Designing a nanobody against a Lacticaseibacillus phage head-tail adaptor

Target, the head-tail adaptor: MNDWSEDVTLVDSVIVPDEYGNQVPTETHRVVQASKREIAMNEFYTAAQAGIRPAVELIIHTFEYEGEQVMIYKGQRYSLIRTYQRNDDELEIYLEQKVSDDGN

Starting binder, a nanobody: EVQLLESGGGEVQPGGSLRLSCAASGFTFSDYWMSWYRQAPGKQREWVSTIKPDGRTYYAESVKGRFTISRDNAKNTLYLQMSSLRAEDTAVYYCATPGYYGIGVPEDDYIYWGQGTLVTVKP

In silico complex, binder last:
């Protein structure tokens, strides 16, 4: 059952020139509400067979997603691994945490 | 500073109509996604409707066909026209905008909420 009690930030990036003409990646953020997905045992087994082990699975409304590749959830940055549209209104997002020092 | 002020709530009989308004200030209203949420006593806040800057609209299944979201960018005002109201629509209704900004706001993520306006549909 979806409860829409979580916040997740959808992160995009644009490149703008600085005062010297260098191209500088600059982030944009949009916070949306999400539900934490309960993982059924069958779904866990299927993901393990595919060799995918997402760290966080959330559900957002389908219309909220505009192609972002990075999310912030509970203060941590995640890469979007994949999406799965459950129905017209619900989109599952699969997030894996990066541990790299990427300058953020 | 961002401010969102809802109005238009009140008591109504089942099947009745109400129009909610949300006066917005402190940001470029026309650039922002705007949403309505509601919270009934003892329940979690639930999403009701969203309108994007380009005018596209989205509705929770429970309100499709009965509620209409709209915006007037010249007046910085968001609306929710509610019709065919039912007892289960009784809730405090909140205007909300995600803290979407263009460039350079990586650490102050926030959904801005109004104070709410109460809608009561009599049993």
């Amino acid at each position: 059952m979806n409860d829409w009690s979580e916040d997740v930030t959808l992160v995009d990036s644009v490149i703008v020139p600085d005062e010297y003409g260098n191209q500088v990646p600059t982030e944009t953020h949009r916070v949306v509400q999400a539900s934490k997905r309960e993982i059924a045992m069958n779904e866990f087994y299927t993901a393990a067979q595919a060799g995918i082990r997402p760290a966080v699975e959330l559900i957002i409304h389908t219309f909220e997603y505009e192609g972002e590749q990075v999310m912030i959830y509970k203060g941590q940055r995640y890469s979007l691994i994949r999406t799965y549209q459950r129905n017209d209104d619900e989109l599952e997002i699969y997030l894996e945490q990066k541990v790299s020092d990427d300058g953020n | 500073e961002v401010q969102l002020l809802e109005s238009g709530g009140g008591e109504v009989q089942p099947g009745g109509s109400l129009r909610l308004s949300c006066a917005a200030s402190g940001f470029t209203f026309s650039d922002y996604w705007m949403s309505w949420y509601r919270q009934a006593p003892g329940k979690q806040r639930e999403w009701v409707s969203t309108i994007k800057p380009d005018g596209r609209t989205y509705y929770a299944e429970s309100v499709k066909g009965r509620f209409t979201i709209s915006r007037d960018n010249a007046k910085n005002t968001l609306y929710l026209q509610m019709s065919s109201l039912r007892a289960e629509d009784t809730a405090v209704y909140y205007c909300a905008t995600p803290g979407y900004y263009g460039i350079g706001v990586p650490e102050d993520d926030y959904i801005y909420w109004g104070q709410g306006t109460l809608v009561t549909v009599k049993p």

The target site includes a strand from T26 to Q33 and a patch comprising H61, helical F63 and E64, and loop residue E66. Numbering is sequential along each chain, rather than by an antibody scheme. All structures and outcomes here are computer predictions, not measurements. Each round tests swaps in the binder against the baseline, the best design so far.

1. What do P98Y, Y101Q and Y110R do in CDR3? P98 rests on target R30, Y101 grazes target T28 and H29, and Y110 grazes target V31. Prediction: The set is expected to boost binding and becomes the baseline. Y98 packs against target V32 and E64 and hydrogen-bonds to E64, while Q101 and R110 remain peripheral. The new ring and hydroxyl may explain the gain, though no swap is isolated.

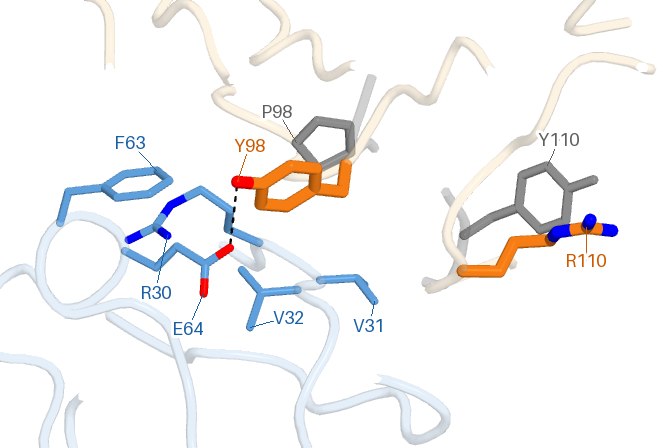
P98Y and Y110R near target V31, V32 and E64, with old side chains gray, new ones orange and target residues blue. Each close-up shows one of several predicted models, with close polar atoms joined by dashes; the text follows the consensus of the predictions, so the two can differ.

2. How do D109P and I111W fare in CDR3? D109 contacts target H29 and V31, hydrogen-bonding to H29, while I111 lies against target V31, V32 and Q33. Prediction: Very harmful. The binder cannot be placed reliably, so contacts cannot show which swap is responsible.

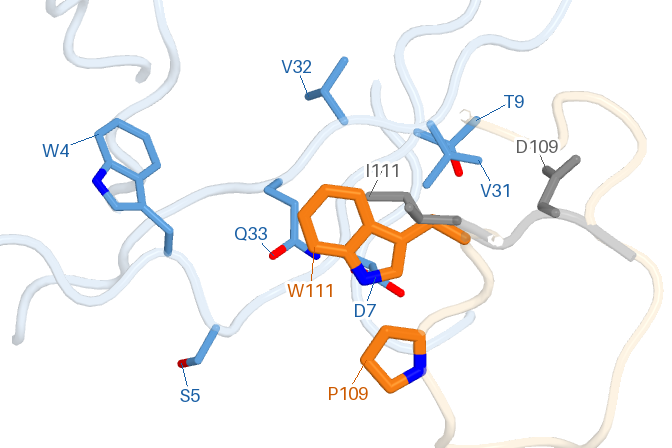
D109P and I111W, overlaid on the baseline, near target V31, V32 and Q33.

3. What if I111W comes with T50A in CDR2? T50 touches target F63, and I111 covers target V31 to Q33. Prediction: This pair is expected to diminish binding sharply. Both parts of the interface change at once, and no dependable arrangement emerges.

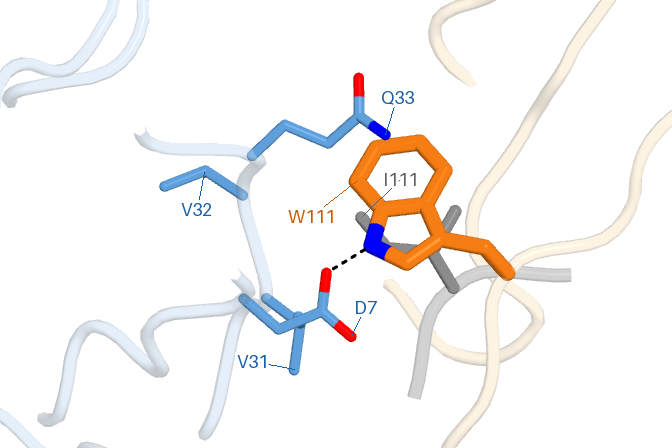
I111W beside target D7, V31, V32 and Q33.

4. What about G102I with I111W? In CDR3, G102 skims target T28, while I111 sits farther along the same target strand. Prediction: The combination is very harmful, leaving the binder's position uncertain and the cause unresolved.

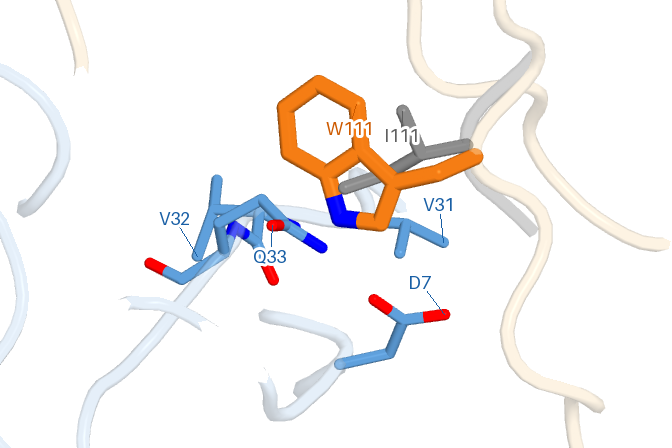
I111W, overlaid on the baseline, near target V31 to Q33.

5. What follows from T50R, Y98H and G99R? T50 meets target F63, Y98 hydrogen-bonds to target E64, and G99 brushes target H29 to V31. Prediction: Modelled binding diminishes greatly, with no trustworthy placement. Long arginines may crowd spaces that held small residues, and histidine may not reach as tyrosine does.

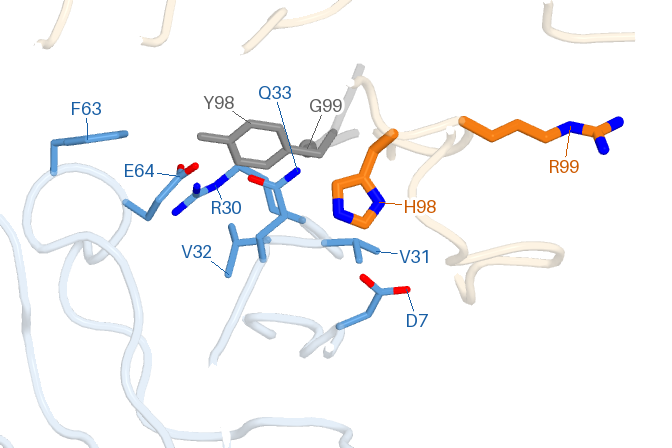
Y98H and G99R near target R30, V32 and E64.

6. How does G104P combine with I111W? G104, in CDR3, lightly touches target E27 and H29, and I111 rests on target V31 to Q33. Prediction: These swaps are very harmful, and the complex is too uncertain to interpret. The round 1 design remains the baseline.

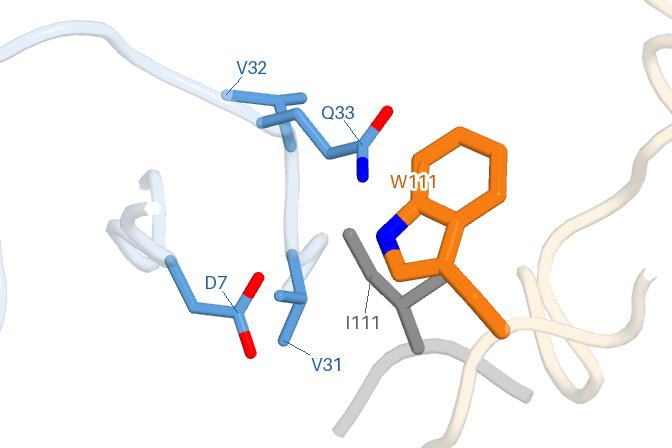
I111W with target D7 and V31 to Q33.

7. What happens with T97S and G104P in CDR3? T97 has no lasting target contact, and G104 grazes target E27 and H29. Prediction: The pair is helpful and is carried forward. Neither new residue holds a contact, and packing is lost between binder Y98 and target E64 and between binder I103 and target T26. Contacts do not explain the gain, although proline might usefully stiffen the loop.

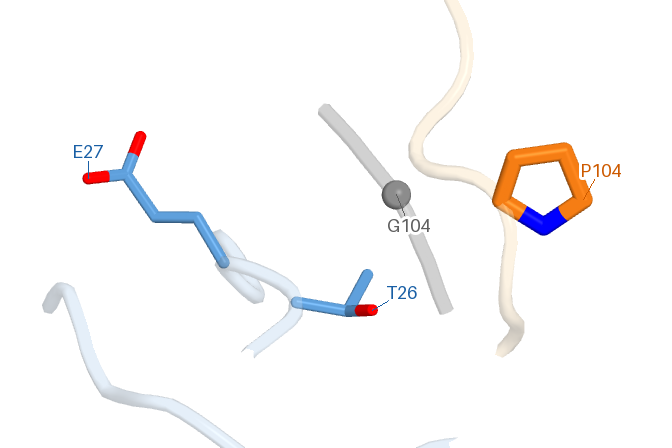
G104P near target T26 and E27.

8. What does I111W do alone? I111 still lies against target V31, V32 and Q33. Prediction: The swap is expected to diminish binding and is dropped. W111 keeps those partners and hydrogen-bonds to the target V31 backbone, while binder Y98 regains packing with target E64. Added contacts evidently need not improve a design.

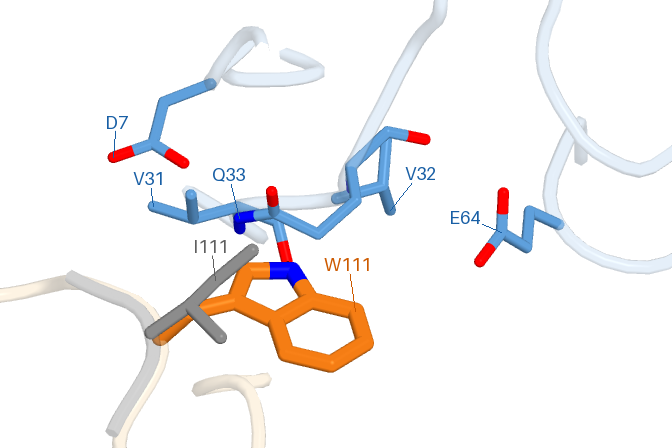
I111W with target V31, V32, Q33 and E64.

9. How do F29I in CDR1 and R110Y in CDR3 fare? F29 has no steady target partner, and R110 only brushes target V31. Prediction: Together they are very harmful. Neither replacement engages the target, and binder K52 loses its hydrogen bond to the target F63 backbone. Altered loop support or lost positive charge near an acidic target could contribute.

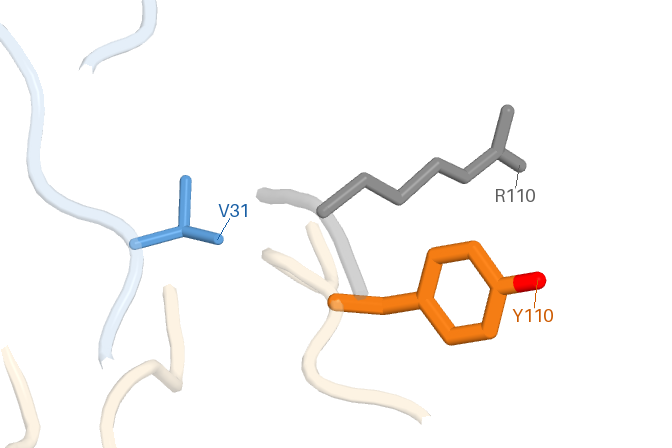
R110Y near target V31.

10. What does T50A do alone? T50 sits against target F63. Prediction: It is expected to boost binding and joins the baseline. A50 still touches F63, suggesting that a smaller side chain accommodates the ring better. Binder Y37 and Y98 gain packing with target Q33 and E64, respectively, although other contacts lapse, including binder K52's bond to the target backbone.

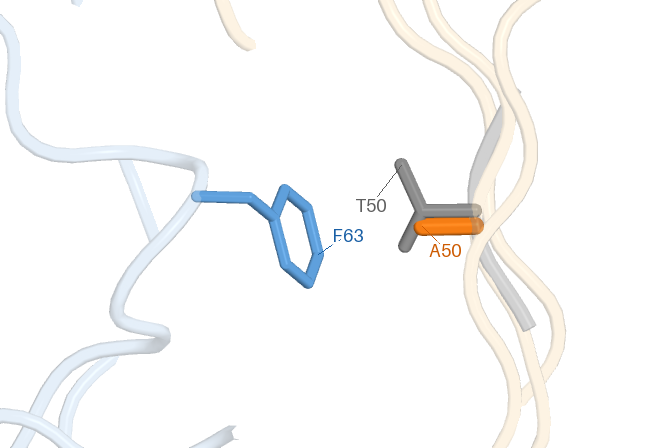
T50A beside target F63.

11. What if P53T in CDR2 accompanies I111W? P53 makes no persistent contact, while I111 touches target D7 and V31 to Q33. Prediction: This pairing is helpful, and both swaps stay. T53 has no steady partner, and W111 covers target V31 to Q33. Binder W33 trades target F63 for R30 and E66, and binder K52 recovers its bond to the target backbone. Given round 8, tryptophan's value seems to depend on context, perhaps A50 or T53.

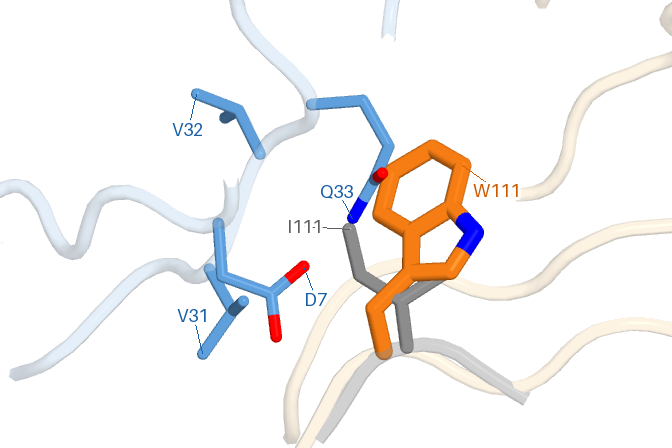
I111W alongside target D7, V31, V32 and Q33.

12. What comes of Y58W and Y59F in CDR2? Y58 leans on target F63, and Y59 skims target D89. Prediction: The swaps are harmful. Both contacts persist and binder W47 gains one with target W4, so the contacts leave the decline unexplained.

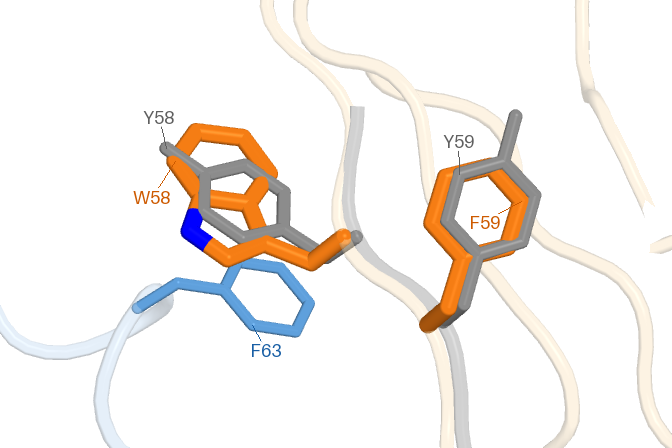
Y58W and Y59F near target F63.

13. How about A50V and R56P in CDR2? A50 touches target F63, and R56 grazes target E66. Prediction: Modelled binding diminishes. V50 still meets F63, but binder Y98 no longer does, and P56 has no steady partner. Extra bulk by the ring or lost charge near the glutamate may be responsible.

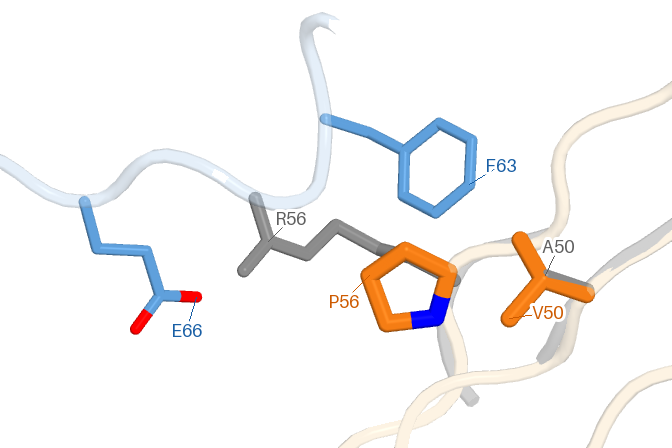
A50V and R56P with target F63 and E66.

14. What do A50F and V105H do? A50 adjoins target F63, while V105 in CDR3 rests on target T28 and H29. Prediction: They are very harmful, and no reliable complex emerges. Crowding at binder position 50 would fit the earlier rounds, but V105H could also matter.

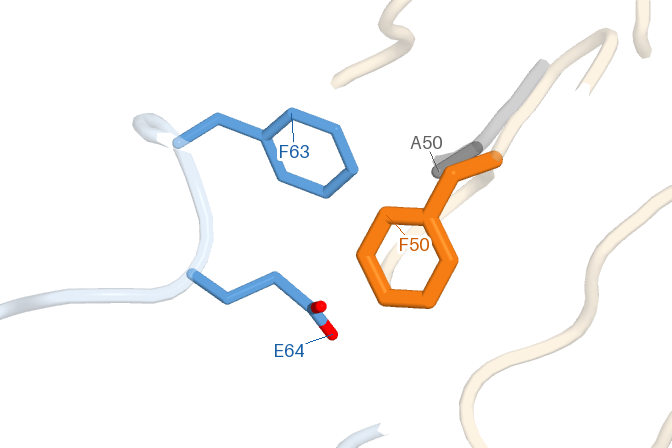
A50F near target F63 and E64.

15. What follows from R56P, Y98F and Y100H? R56 grazes target E66, Y100 grazes target H29, and Y98 contacts target V32, F63 and E64. Prediction: The set is expected to diminish binding greatly. F98 loses target V32 and, lacking a hydroxyl, the hydrogen bond to target E64. That plausibly contributes, though the other swaps cannot be excluded.

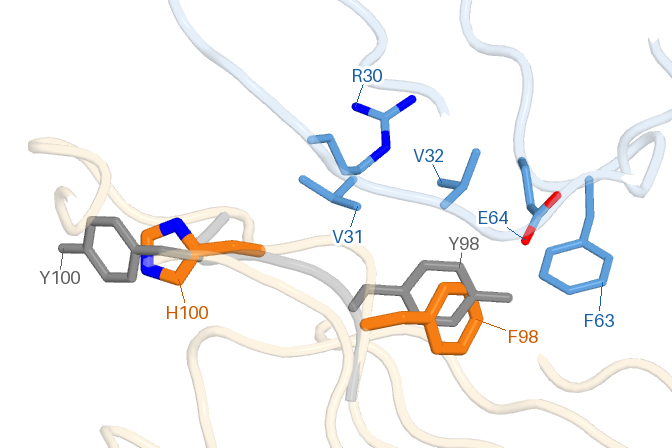
Y98F and Y100H near target R30, V32, F63 and E64.

16. How do Y58E and Y59W fare? Y58 lies against target F63, and Y59 brushes target D89. Prediction: Very harmful. E58 still meets F63, while W59 has no lasting contact. A carboxylate is probably a poor partner for that nonpolar ring, though its effect is not isolated.

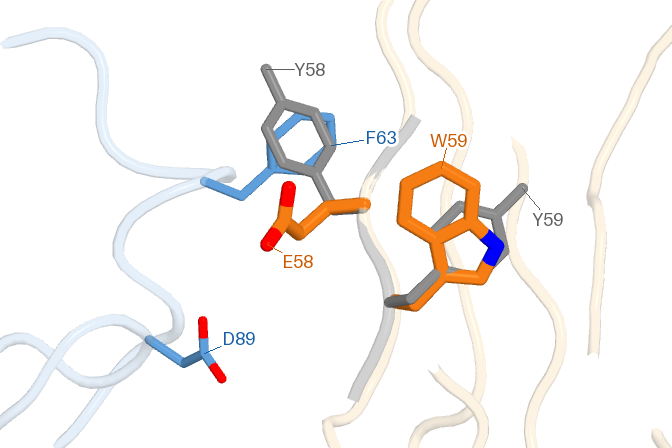
Y58E and Y59W with target F63 and D89.

17. What if W33Q in CDR1 accompanies Y58W? W33 spans target R30, E64 and E66, and Y58 touches target F63. Prediction: Computed binding diminishes sharply. W58 retains F63, and binder Q33 and Y37 hydrogen-bond to target E64 and H61, respectively. These bonds may not make up for the broad packing lost with W33.

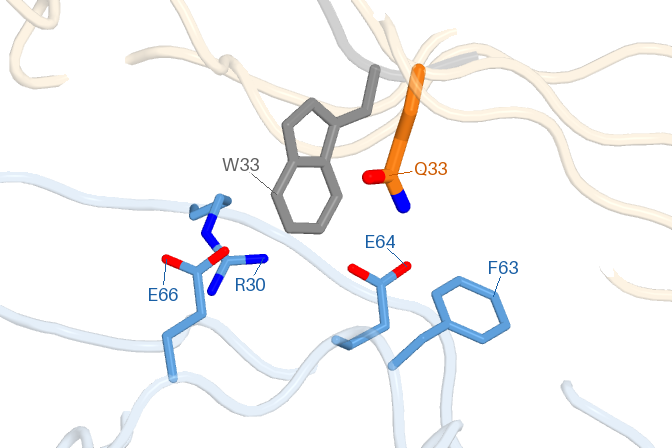
W33Q near target R30, E64 and E66.

18. What happens with G102I and D109P? G102 now has no steady contact, and D109 only grazes target V31. Prediction: The pair is expected to boost binding and is kept. I102 skims target T26 to T28, and P109 packs against target H29 and V31. Neighbouring contacts shift, with binder Q101 gaining a backbone-to-backbone hydrogen bond to target H29. Together the swaps may align CDR3 better with the strand.

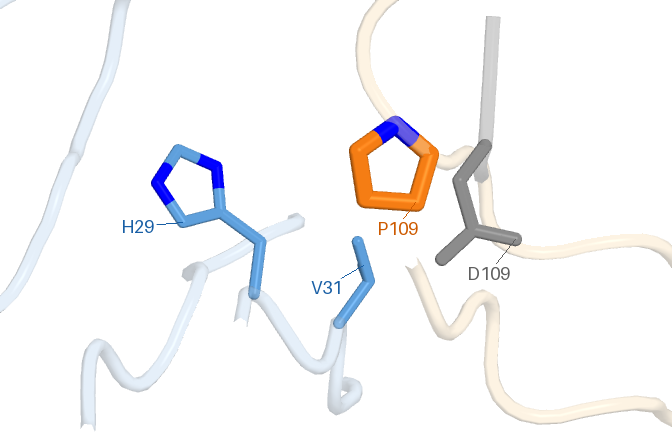
D109P beside target H29 and V31.

The best design comes from round 18 and carries T50A, P53T, T97S, P98Y, Y101Q, G102I, G104P, D109P, Y110R and I111W. It is predicted to be far better than the start, with a confidently modelled interface.

Its sequence: EVQLLESGGGEVQPGGSLRLSCAASGFTFSDYWMSWYRQAPGKQREWVSAIKTDGRTYYAESVKGRFTISRDNAKNTLYLQMSSLRAEDTAVYYCASYGYQIIPVPEDPRWYWGQGTLVTVKP

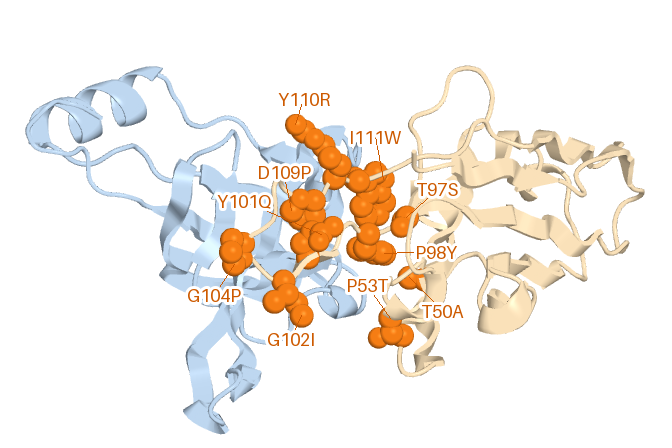
The final complex, with the target pale blue, the binder pale orange and changed side chains as orange spheres.

Around target F63, the predictions favor a small alanine at binder position 50 among aromatic W47, Y58 and Y98. Binder Y98 offers its hydroxyl to target E64, binder W33 supplies a broad packing face, and positive binder K52 and R56 form salt bridges with target E66.

Along the target strand, they favor backbone pairing of binder G99, Q101 and I103 with target V31, H29 and E27, respectively, supported by nonpolar packing from binder P109 and W111. That tryptophan needs testing in each new context.

They disfavor designs that enlarge binder position 50, replace W33 or Y58, remove Y98's hydroxyl, or give up R56 or R110, although each of these warnings rests on combined swaps.